Designing a nanobody against a TetR/AcrR family transcriptional regulator

The target, a TetR/AcrR family regulator: MDRSTDHRSQPGARPGPSRRTDAERNRTRILDTARTVLEQDPDASMQSIAKLTGIGQGTLYRNFPNREALVLAVHRRDVQDLIDAAPRLAAGSPPLVALRRWLDELGSYGRIKHGLAGALNSTTRERLATEGYDPVVDAMGTLLRACQQAGEVRADVTADDLLLLVGFLWRISPDENFETRSSHLLDLVMDALRRPAT

The starting nanobody: QVQLQESGGGLVQPGGSLRLSCAASGFTFSDYGMSWVRQAPGEGREWVSRITGYSGYTFYADSVKGRFTIARDNVKNTLYLLMDSLKSDDTAVYYCARNPMFRIGFDSFDYWGQGTQVTVSS

Predicted starting complex, target first:
Amino acid sequence: MDRSTDHRSQPGARPGPSRRTDAERNRTRILDTARTVLEQDPDASMQSIAKLTGIGQGTLYRNFPNREALVLAVHRRDVQDLIDAAPRLAAGSPPLVALRRWLDELGSYGRIKHGLAGALNSTTRERLATEGYDPVVDAMGTLLRACQQAGEVRADVTADDLLLLVGFLWRISPDENFETRSSHLLDLVMDALRRPAT
Amino acid sequence: QVQLQESGGGLVQPGGSLRLSCAASGFTFSDYGMSWVRQAPGEGREWVSRITGYSGYTFYADSVKGRFTIARDNVKNTLYLLMDSLKSDDTAVYYCARNPMFRIGFDSFDYWGQGTQVTVSS
């Protein structure tokens, strides 16, 4: 039996309190809050993020020396979660459903990446643009190939083609209509990918 | 600097249970996926289970589904494998392994522990 939705163990048993243990809890809270805040306001300051987490500025800077370090950490976690989502969705859903749900997650990742890039120095922007690209394409390819093997998606589309087709996810303005418009355009992409019934 | 140290192996009768632990240090544990991999005598290495870093999703080889449970404690930097309903086929050295970032495959590991022996015999 596959545990398709078993969420990770939470730290809740008594560990002996330590500075390292407290730092790890704080790191997780910082990243969760930062992701939410930066998604809505890419220009949010380190100070405003500290306030919203309830964590002192000193603790925040001990975990993330500057804004670029924080942005990269959020990005790396999002990329890893997106990569891990492909086998998770494949195990728990029919191929076409898995692909569509994965593309929805890609849209969320693309919006955050797009919004963050403009406020970063050129070195950090380049790392943000390139880190994770190949494994994201590989994850997409795995899901796409499963659809093609099931006869549900046309065989003449590559993962690179599909990435180009969904490029609108990081080009659409992140306004109040983004979710509705992205969903509509993804529906059109899925319709284009579907092989007609015989 | 990256260190993984397994414990909790031993001799057990068929149908018995064991809990393996892996203490991790030298890296930000919650950022990495972790796996258990085993090697039976005379066999190659077999992936057993994986747990993702932050999200905590779990994956199992078909041979252990329903009997083994992988878990992690990101506060204690510890990975666990809870093994129930053990069979003689489960006899192996069990390794804790770290999955490198940005790799999709379940067969990619950049750091390993030294292993802990599990022996299931009647």
């Amino acid at each position: 039996m596959d545990r398709s939705t078993d969420h990770r163990s939470q730290p809740g048993a008594r560990p002996g309190p330590s500075r390292r243990t407290d730092a790890e809890r704080n790191r997780t809270r910082i990243l969760d809050t930062a992701r939410t805040v930066l998604e809505q306001d890419p220009d949010a300051s380190m100070q405003s993020i500290a306030k919203l987490t309830g964590i002192g500025q000193g603790t925040l800077y001990r975990n993330f020396p500057n804004r670029e370090a924080l942005v990269l950490a959020v990005h790396r976690r999002d990329v890893q979660d997106l990569i891990d989502a492909a086998p998770r969705l494949a195990a728990g859903s029919p191929p076409l459903v898995a692909l569509r749900r994965w593309l929805d997650e890609l849209g969320s990742y693309g919006r955050i990446k797009h919004g963050l890039a403009g406020a970063l120095n050129s070195t950090t922007r380049e790392r943000l643009a390139t880190e994770g690209y190949d494994p994201v394409v590989d994850a997409m390819g795995t899901l796409l190939r499963a659809c093609q093997q099931a006869g549900e998606v046309r065989a003449d589309v590559t993962a690179d083609d599909l990435l180009l087709l969904v490029g609108f996810l990081w080009r659409i303005s992140p306004d109040e209509n983004f979710e509705t418009r992205s969903s509509h355009l993804l529906d059109l992409v899925m319709d284009a990918l579907r092989r007609p019934a015989t | 600097q990256v260190q993984l140290q397994e414990s909790g192996g031993g001799l057990v009768q068929p149908g018995g249970s064991l809990r393996l632990s892996c203490a991790a240090s030298g890296f930000t544990f919650s950022d990495y996926g972790m796996s258990w991999v085993r090697q039976a005598p005379g066999e190659g290495r077999e992936w057993v289970s994986r747990i993702t870093g932050y999200s905590g999703y779990t994956f199992y080889a078909d041979s252990v589904k329903g009997r083994f449970t992988i878990a992690r404690d990101n506060v204690k930097n510890t990975l666990y494998l809870l093994m129930d309903s053990l069979k003689s086929d489960d006899t192996a050295v069990y390794y804790c392994a770290r999955n490198p970032m940005f790799r999709i495959g379940f067969d990619s590991f950049d750091y390993w522990g030294q292993g802990t022996q599990v022996t299931v015999s009647s």

The site is helical, with charged residues such as R27, D81 and D84 beside a nonpolar patch around V79, I83 and P135. The nanobody's CDR1 loop lies by target R27, CDR2 faces the two aspartates, and CDR3 covers the patch. Numbering is sequential along each chain, with no antibody scheme, and from here on residues are the binder's unless marked as the target's. All structures and effects are model predictions and may not reflect real binding. Each step mutates the baseline, the best design so far.

Step 1 combines T52N, S55Q and Y57E in CDR2, where T52 rests on target D84, S55 hydrogen-bonds to target D81, and Y57 lies against target R88. In short, the prediction is far worse. No reliable binding pose emerges. A glutamate near two target aspartates may be repelled, but the three effects cannot be separated.

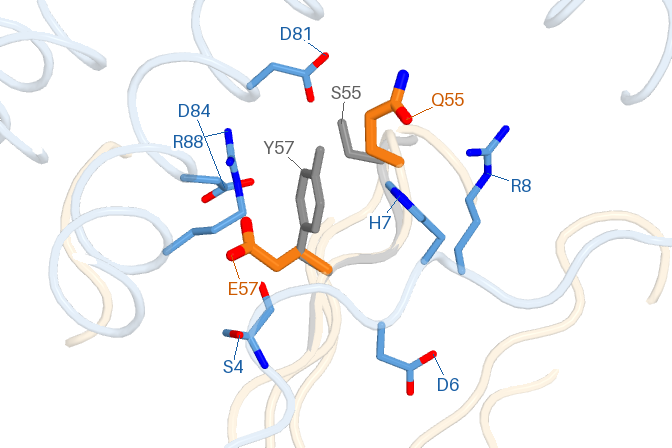
Y57E and S55Q laid onto the baseline pose near target D81, D84 and R88, with old side chains gray, new ones orange and target residues blue. In every panel, a dashed line is a polar contact in that particular model; the text counts only contacts that most of the models share.

Step 2 tries S30Y in CDR1, replacing a serine that hydrogen-bonds to target E24. The variant is predicted to bind worse. Its placement is uncertain, so no new contacts explain the loss.

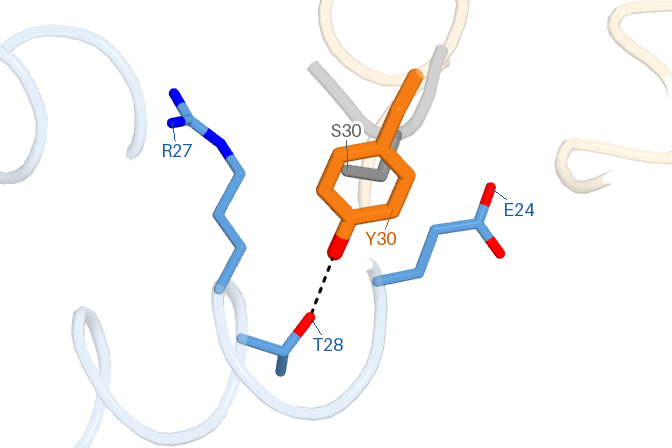
S30Y beside target E24, R27 and T28.

Step 3 pairs S30Y with M101P in CDR3, where methionine only grazes target Q80. Predicted binding is roughly preserved, and the starting design remains the baseline. The pose shifts, Y30 meets target R27, and Y54 loses its hydrogen bond to target D32. Proline also just grazes target Q80, so it may offset the tyrosine's cost by restricting the loop's shape.

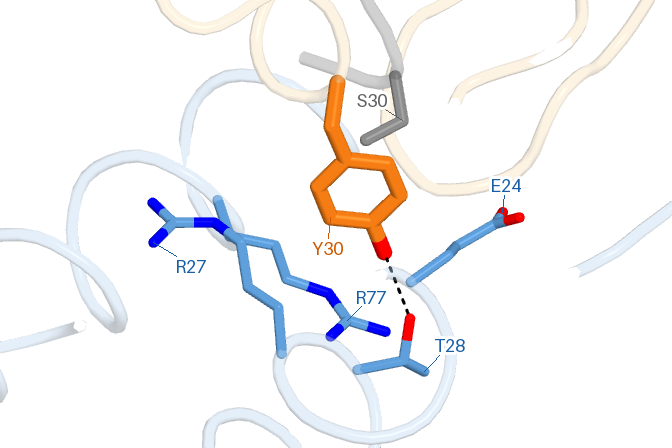
S30Y with target E24, R27, T28 and R77.

Step 4 makes F59Y, adding a hydroxyl to a CDR2 ring that sits against target P87 and R88. The expected change in binding is a decrease. No dependable pose results; perhaps a polar group is costly to bury here.

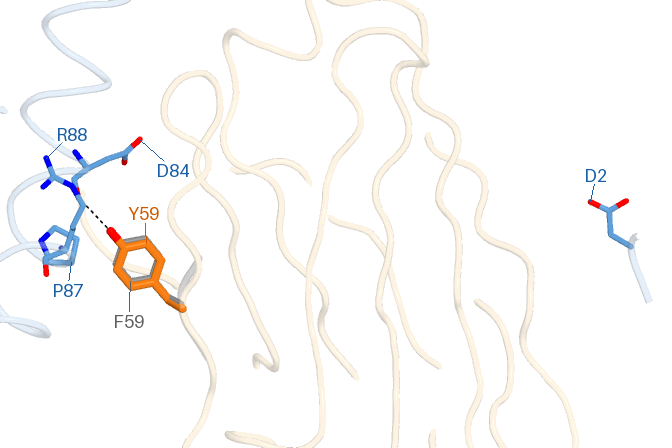
F59Y near target D84, P87 and R88.

Step 5 joins T52V, next to target D84, with F106Y, whose CDR3 ring rests on target P87. The computed verdict is much worse. The complex is uncertain. Removing a hydroxyl beside an aspartate and adding one beside a proline could each mismatch the local polarity.

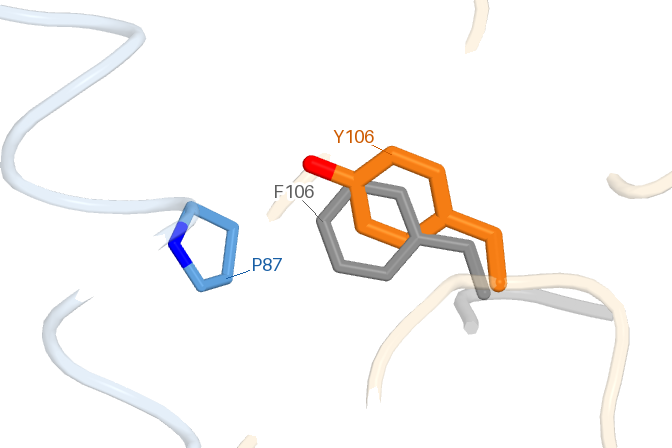
F106Y beside target P87.

Step 6 combines T28M and S30Y, at positions touching target R27 and E24 respectively. This variant is predicted to bind far better and becomes the baseline. M28 lies along target R27, while Y30 contacts target R27 and T28 and makes a backbone hydrogen bond with target E24. In the shifted pose, Y54 gains contact with target Q80 and loses its bond to target D32. Since S30Y alone scores worse, the longer, flexible methionine plausibly helps the ring settle.

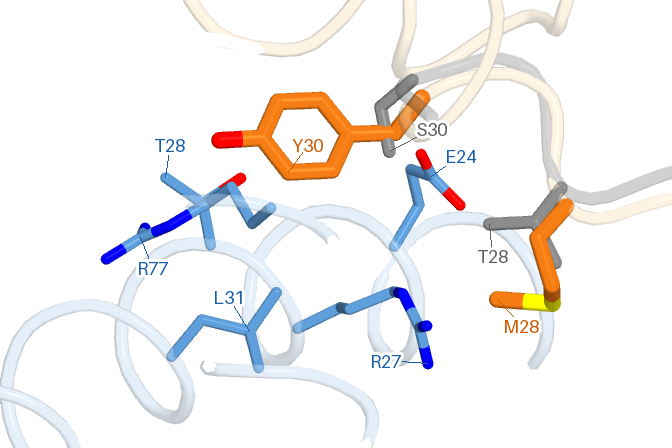
T28M and S30Y among target E24, R27, T28 and L31.

Step 7 introduces R50G, Y57F and F59R in CDR2. R50 forms a salt bridge with target D84, and both rings lean on target R88. Modelled binding is severely impaired. There is no convincing pose. Glycine cannot keep the salt bridge, and arginine at 59 would face a like charge, so either could contribute.

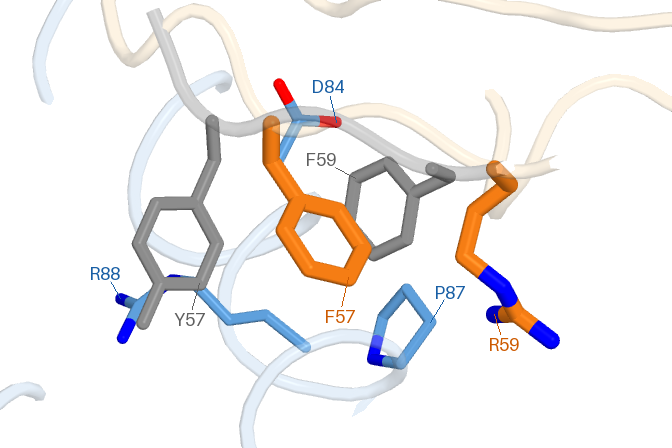
Y57F and F59R near target D84, P87 and R88.

Step 8 makes Y54G and Y57R, replacing one ring against target R77 and Q80 and another against target R88. The predicted effect on binding is a large decrease. The nanobody has no clear placement, possibly because it loses two broad packing surfaces and brings two arginines together.

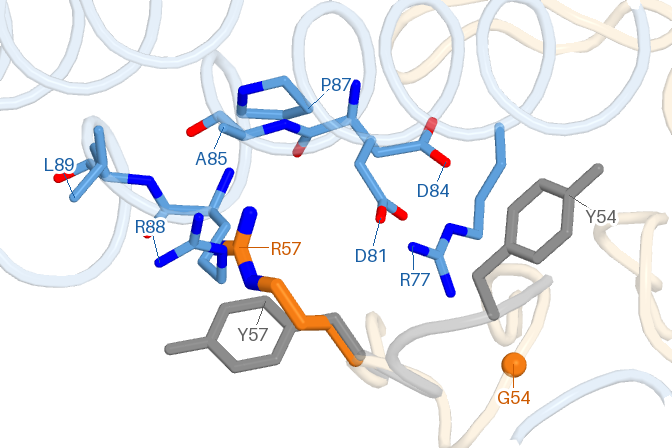
Y54G and Y57R laid onto the baseline pose near target R77, D81, D84 and R88.

Step 9 combines R50Y, Y54E and F102L. Besides the salt bridge and the ring at target R77, this alters a CDR3 phenylalanine nestled among target R76, V79, I83, E131 and P135. Summed up, the prediction is far worse. No trustworthy pose appears. Lost charge pairing and reduced aromatic packing are both plausible causes.

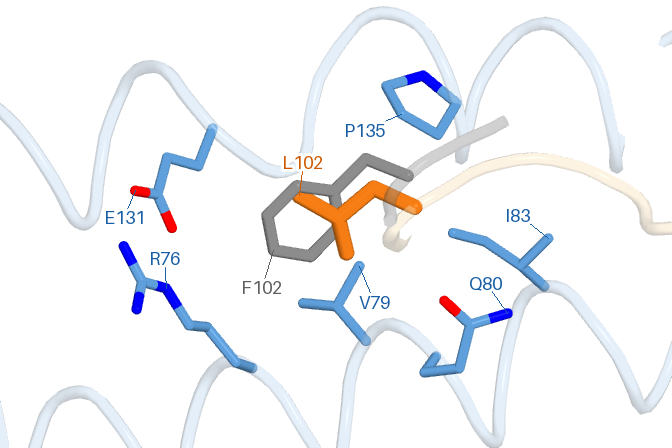
F102L among target R76, V79, Q80, I83, E131 and P135.

Step 10 makes Y30S, F59Y and I104L. Y30 lies on target R27 and T28, F59 on target P87 and R88, and I104, in CDR3, on target I83, D138, A139 and T142. The variant is expected to bind much more weakly. Its pose is unresolved. F59Y is already unfavorable alone, so we cannot tell whether leucine's different branching matters.

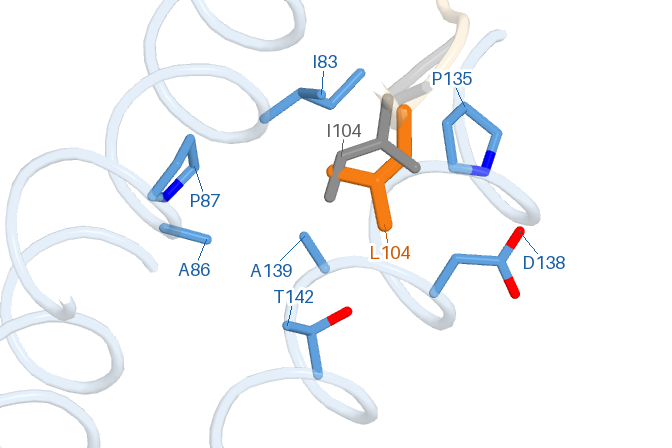
I104L near target I83, D138, A139 and T142.

Step 11 pairs Y30S with M101P, again removing the CDR1 ring and replacing a methionine that brushes target R76 and Q80. Predicted binding is greatly impaired. S30 hydrogen-bonds to target E24, but the ring's packing is gone, and Y54 loses target Q80. P101 hardly touches the target. Because proline is tolerated in step 3, the missing tyrosine is the likelier cause.

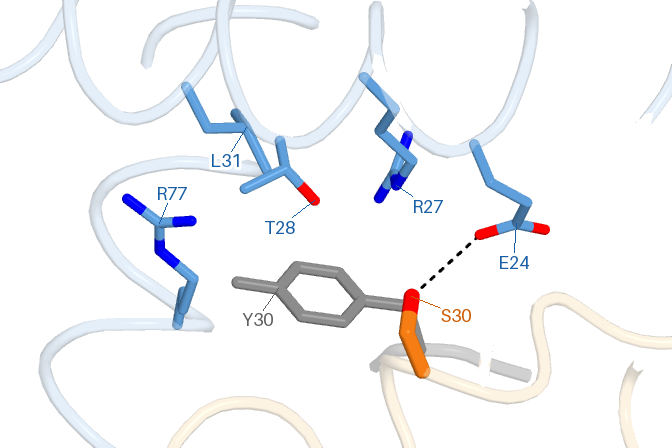
Y30S beside target E24, R27, T28 and L31.

Step 12 introduces Y54Q and F102D, replacing the rings at target R77 and in the nonpolar patch. The computed change in binding is a steep drop. No pose is reliable. Aspartate would be expensive to bury beside target V79 and I83, though the loss of Y54 may matter too.

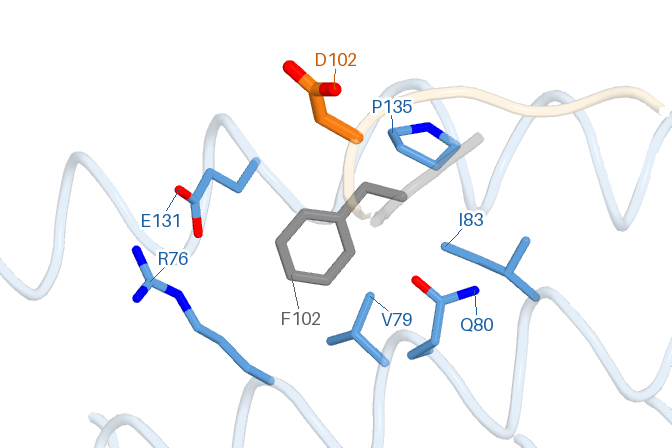
F102D laid onto the baseline pose among target V79, I83, E131 and P135.

Step 13 makes G53A in CDR2, where glycine skims target D81. In a word, the prediction is better, and A53 joins the baseline. Alanine only lightly touches target Q80, D81 and D84, but the pose shifts: Y57 gains target D84 while I104 loses target D138. The methyl group may act mainly by limiting backbone freedom and positioning its neighbors.

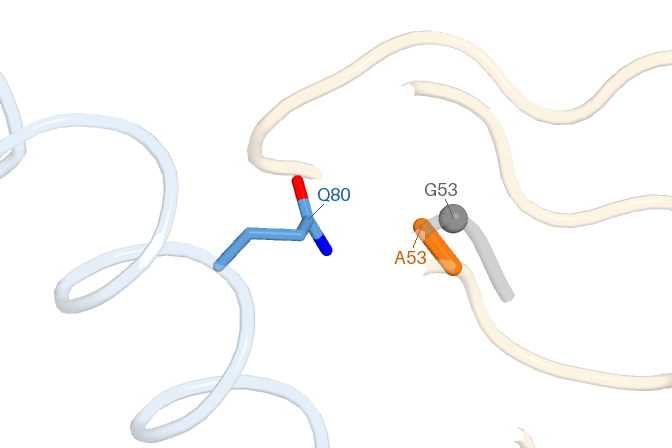
G53A beside target Q80.

Step 14 combines M28E, Y57V and F102L. M28 now only brushes target R27, Y57 rests on target D84 and R88, and F102 occupies the nonpolar patch. The variant is predicted to bind about as well, and the baseline stands. E28 forms a salt bridge with target R27, V57 keeps target R88, and M101 gains target R76. L102 contacts target V79 and E131 and retains the backbone hydrogen bond to target Q80. The new charge pair may compensate for the smaller side chains.

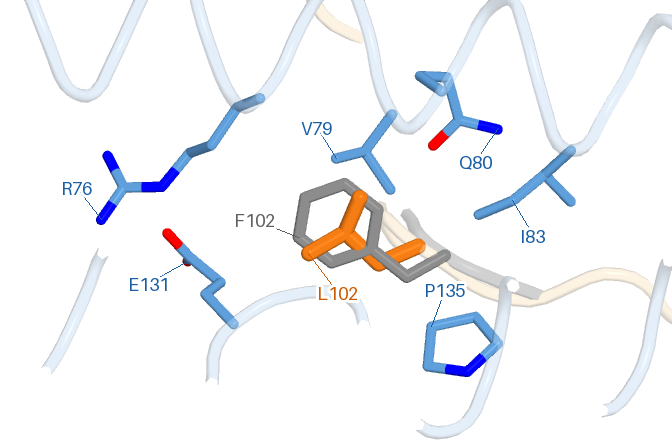
F102L with target V79, Q80, I83 and E131.

Step 15 makes F27L, Y30Q and R98W. Y30 sits against target T28, while F27 in CDR1 and R98 in CDR3 have no consistent target contact. Expected binding is badly impaired. The pose is uncertain. Losing the tyrosine may be enough, although the other mutations could disturb the loops from within.

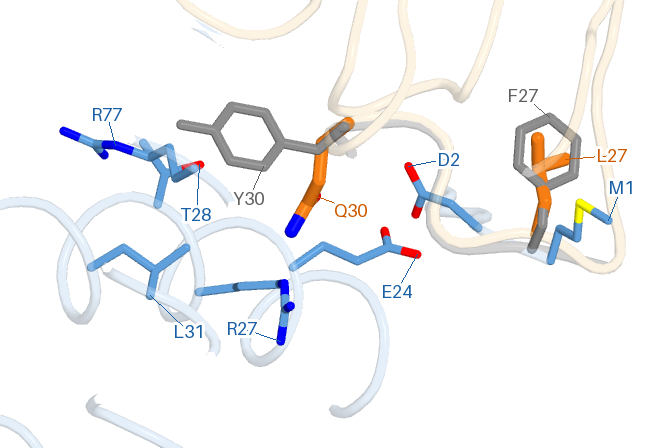
Y30Q and F27L laid onto the baseline pose near target E24, R27, T28 and L31.

Step 16 tests M28T, restoring threonine where methionine grazes target R27. The predicted change in binding is essentially none, and the baseline keeps M28. Threonine makes equally slight contact. Methionine's advantage in step 6 therefore seems to depend on context, fading once A53 is present and the pose has moved.

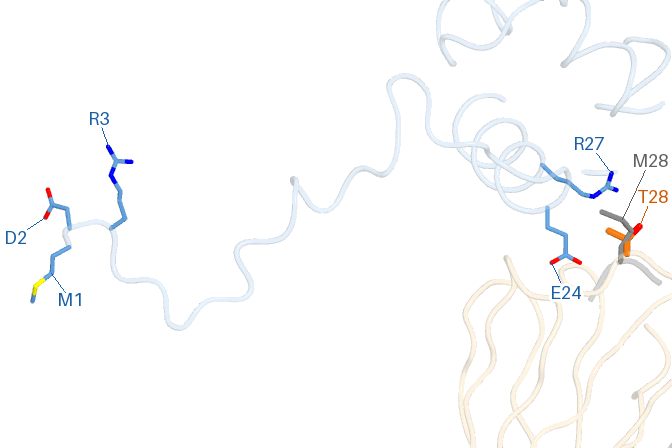
M28T near target E24 and R27.

Step 17 combines M28I, M101P and Y111F. The methionines lightly touch target R27 and Q80 respectively, and Y111 in CDR3 has no lasting target contact. The computed verdict is better, and all three enter the baseline. I28 and Y30 now both pack against target R27, while P101 stays marginal and F111 makes no steady contact. Snugger CDR1 packing or a stiffer CDR3 could explain the gain, but no mutation is isolated.

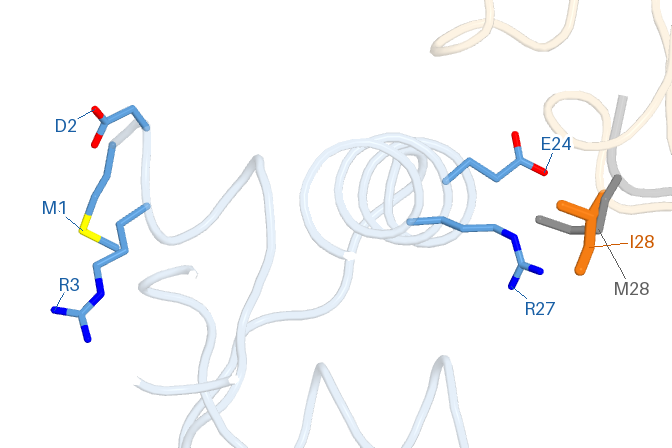
M28I near target E24 and R27.

Step 18 makes Y54W, Y57D and P101M. Y54 lies against target R77 and Q80, Y57 covers target D84, A85 and R88, and P101 skims target R76 and Q80. The variant is predicted to bind far worse. It has no dependable pose. Tryptophan may be too bulky, aspartate may be repelled by target D84, and methionine may loosen the loop.

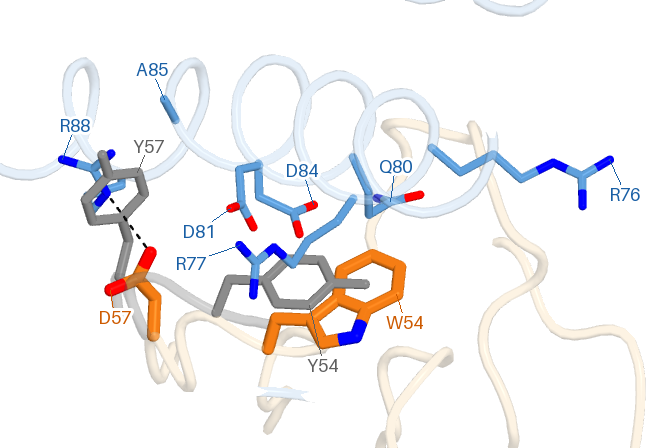
Y54W and Y57D near target R77, Q80, D84, A85 and R88.

The best design overall comes from step 17. It differs from the start by T28I, S30Y, G53A, M101P and Y111F, has a confidently modelled interface, and is predicted to bind far better.

Its sequence: QVQLQESGGGLVQPGGSLRLSCAASGFIFYDYGMSWVRQAPGEGREWVSRITAYSGYTFYADSVKGRFTIARDNVKNTLYLLMDSLKSDDTAVYYCARNPPFRIGFDSFDFWGQGTQVTVSS

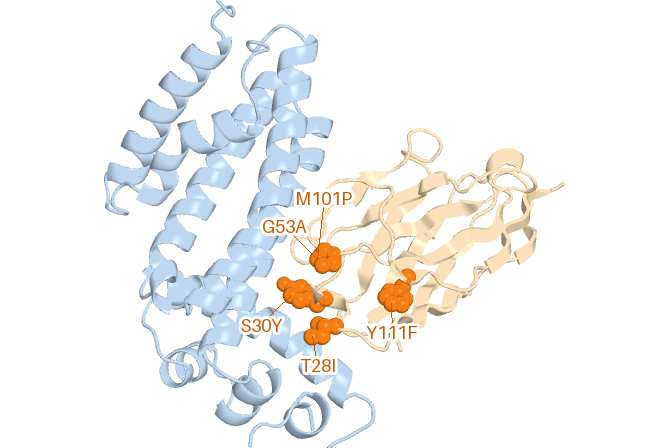
The final complex, with the target pale blue, the binder pale orange and side chains that differ from the start as orange spheres.

In CDR1, the predictions favor tyrosine at 30, provided it has suitable accompanying mutations. In the best design it lies across target R27, T28 and L31 and hydrogen-bonds to target R77. D31 pairs with target R27, and I28 packs against the same arginine, although position 28 accepts several kinds of side chain.

In CDR2, they favor R50 for the salt bridge to target D84, small polar side chains at 52 and 55, alanine over glycine at 53, and rings at 54, 57 and 59 along the target stretch from R77 to R88. In CDR3, they favor nonpolar F102, I104 and F106 over target V79, I83, P87, P135 and A139, with proline acceptable at 101. Valine at 57 and leucine at 102 are tolerated together alongside E28.

The predictions argue against tyrosine at 59. They also disfavor removing R50, replacing Y54, or placing charges at 57, 59 or 102, though those warnings rest on combined mutations. Despite its many charges, this site is predicted to prefer a few well-placed salt bridges surrounded by aromatic and nonpolar packing.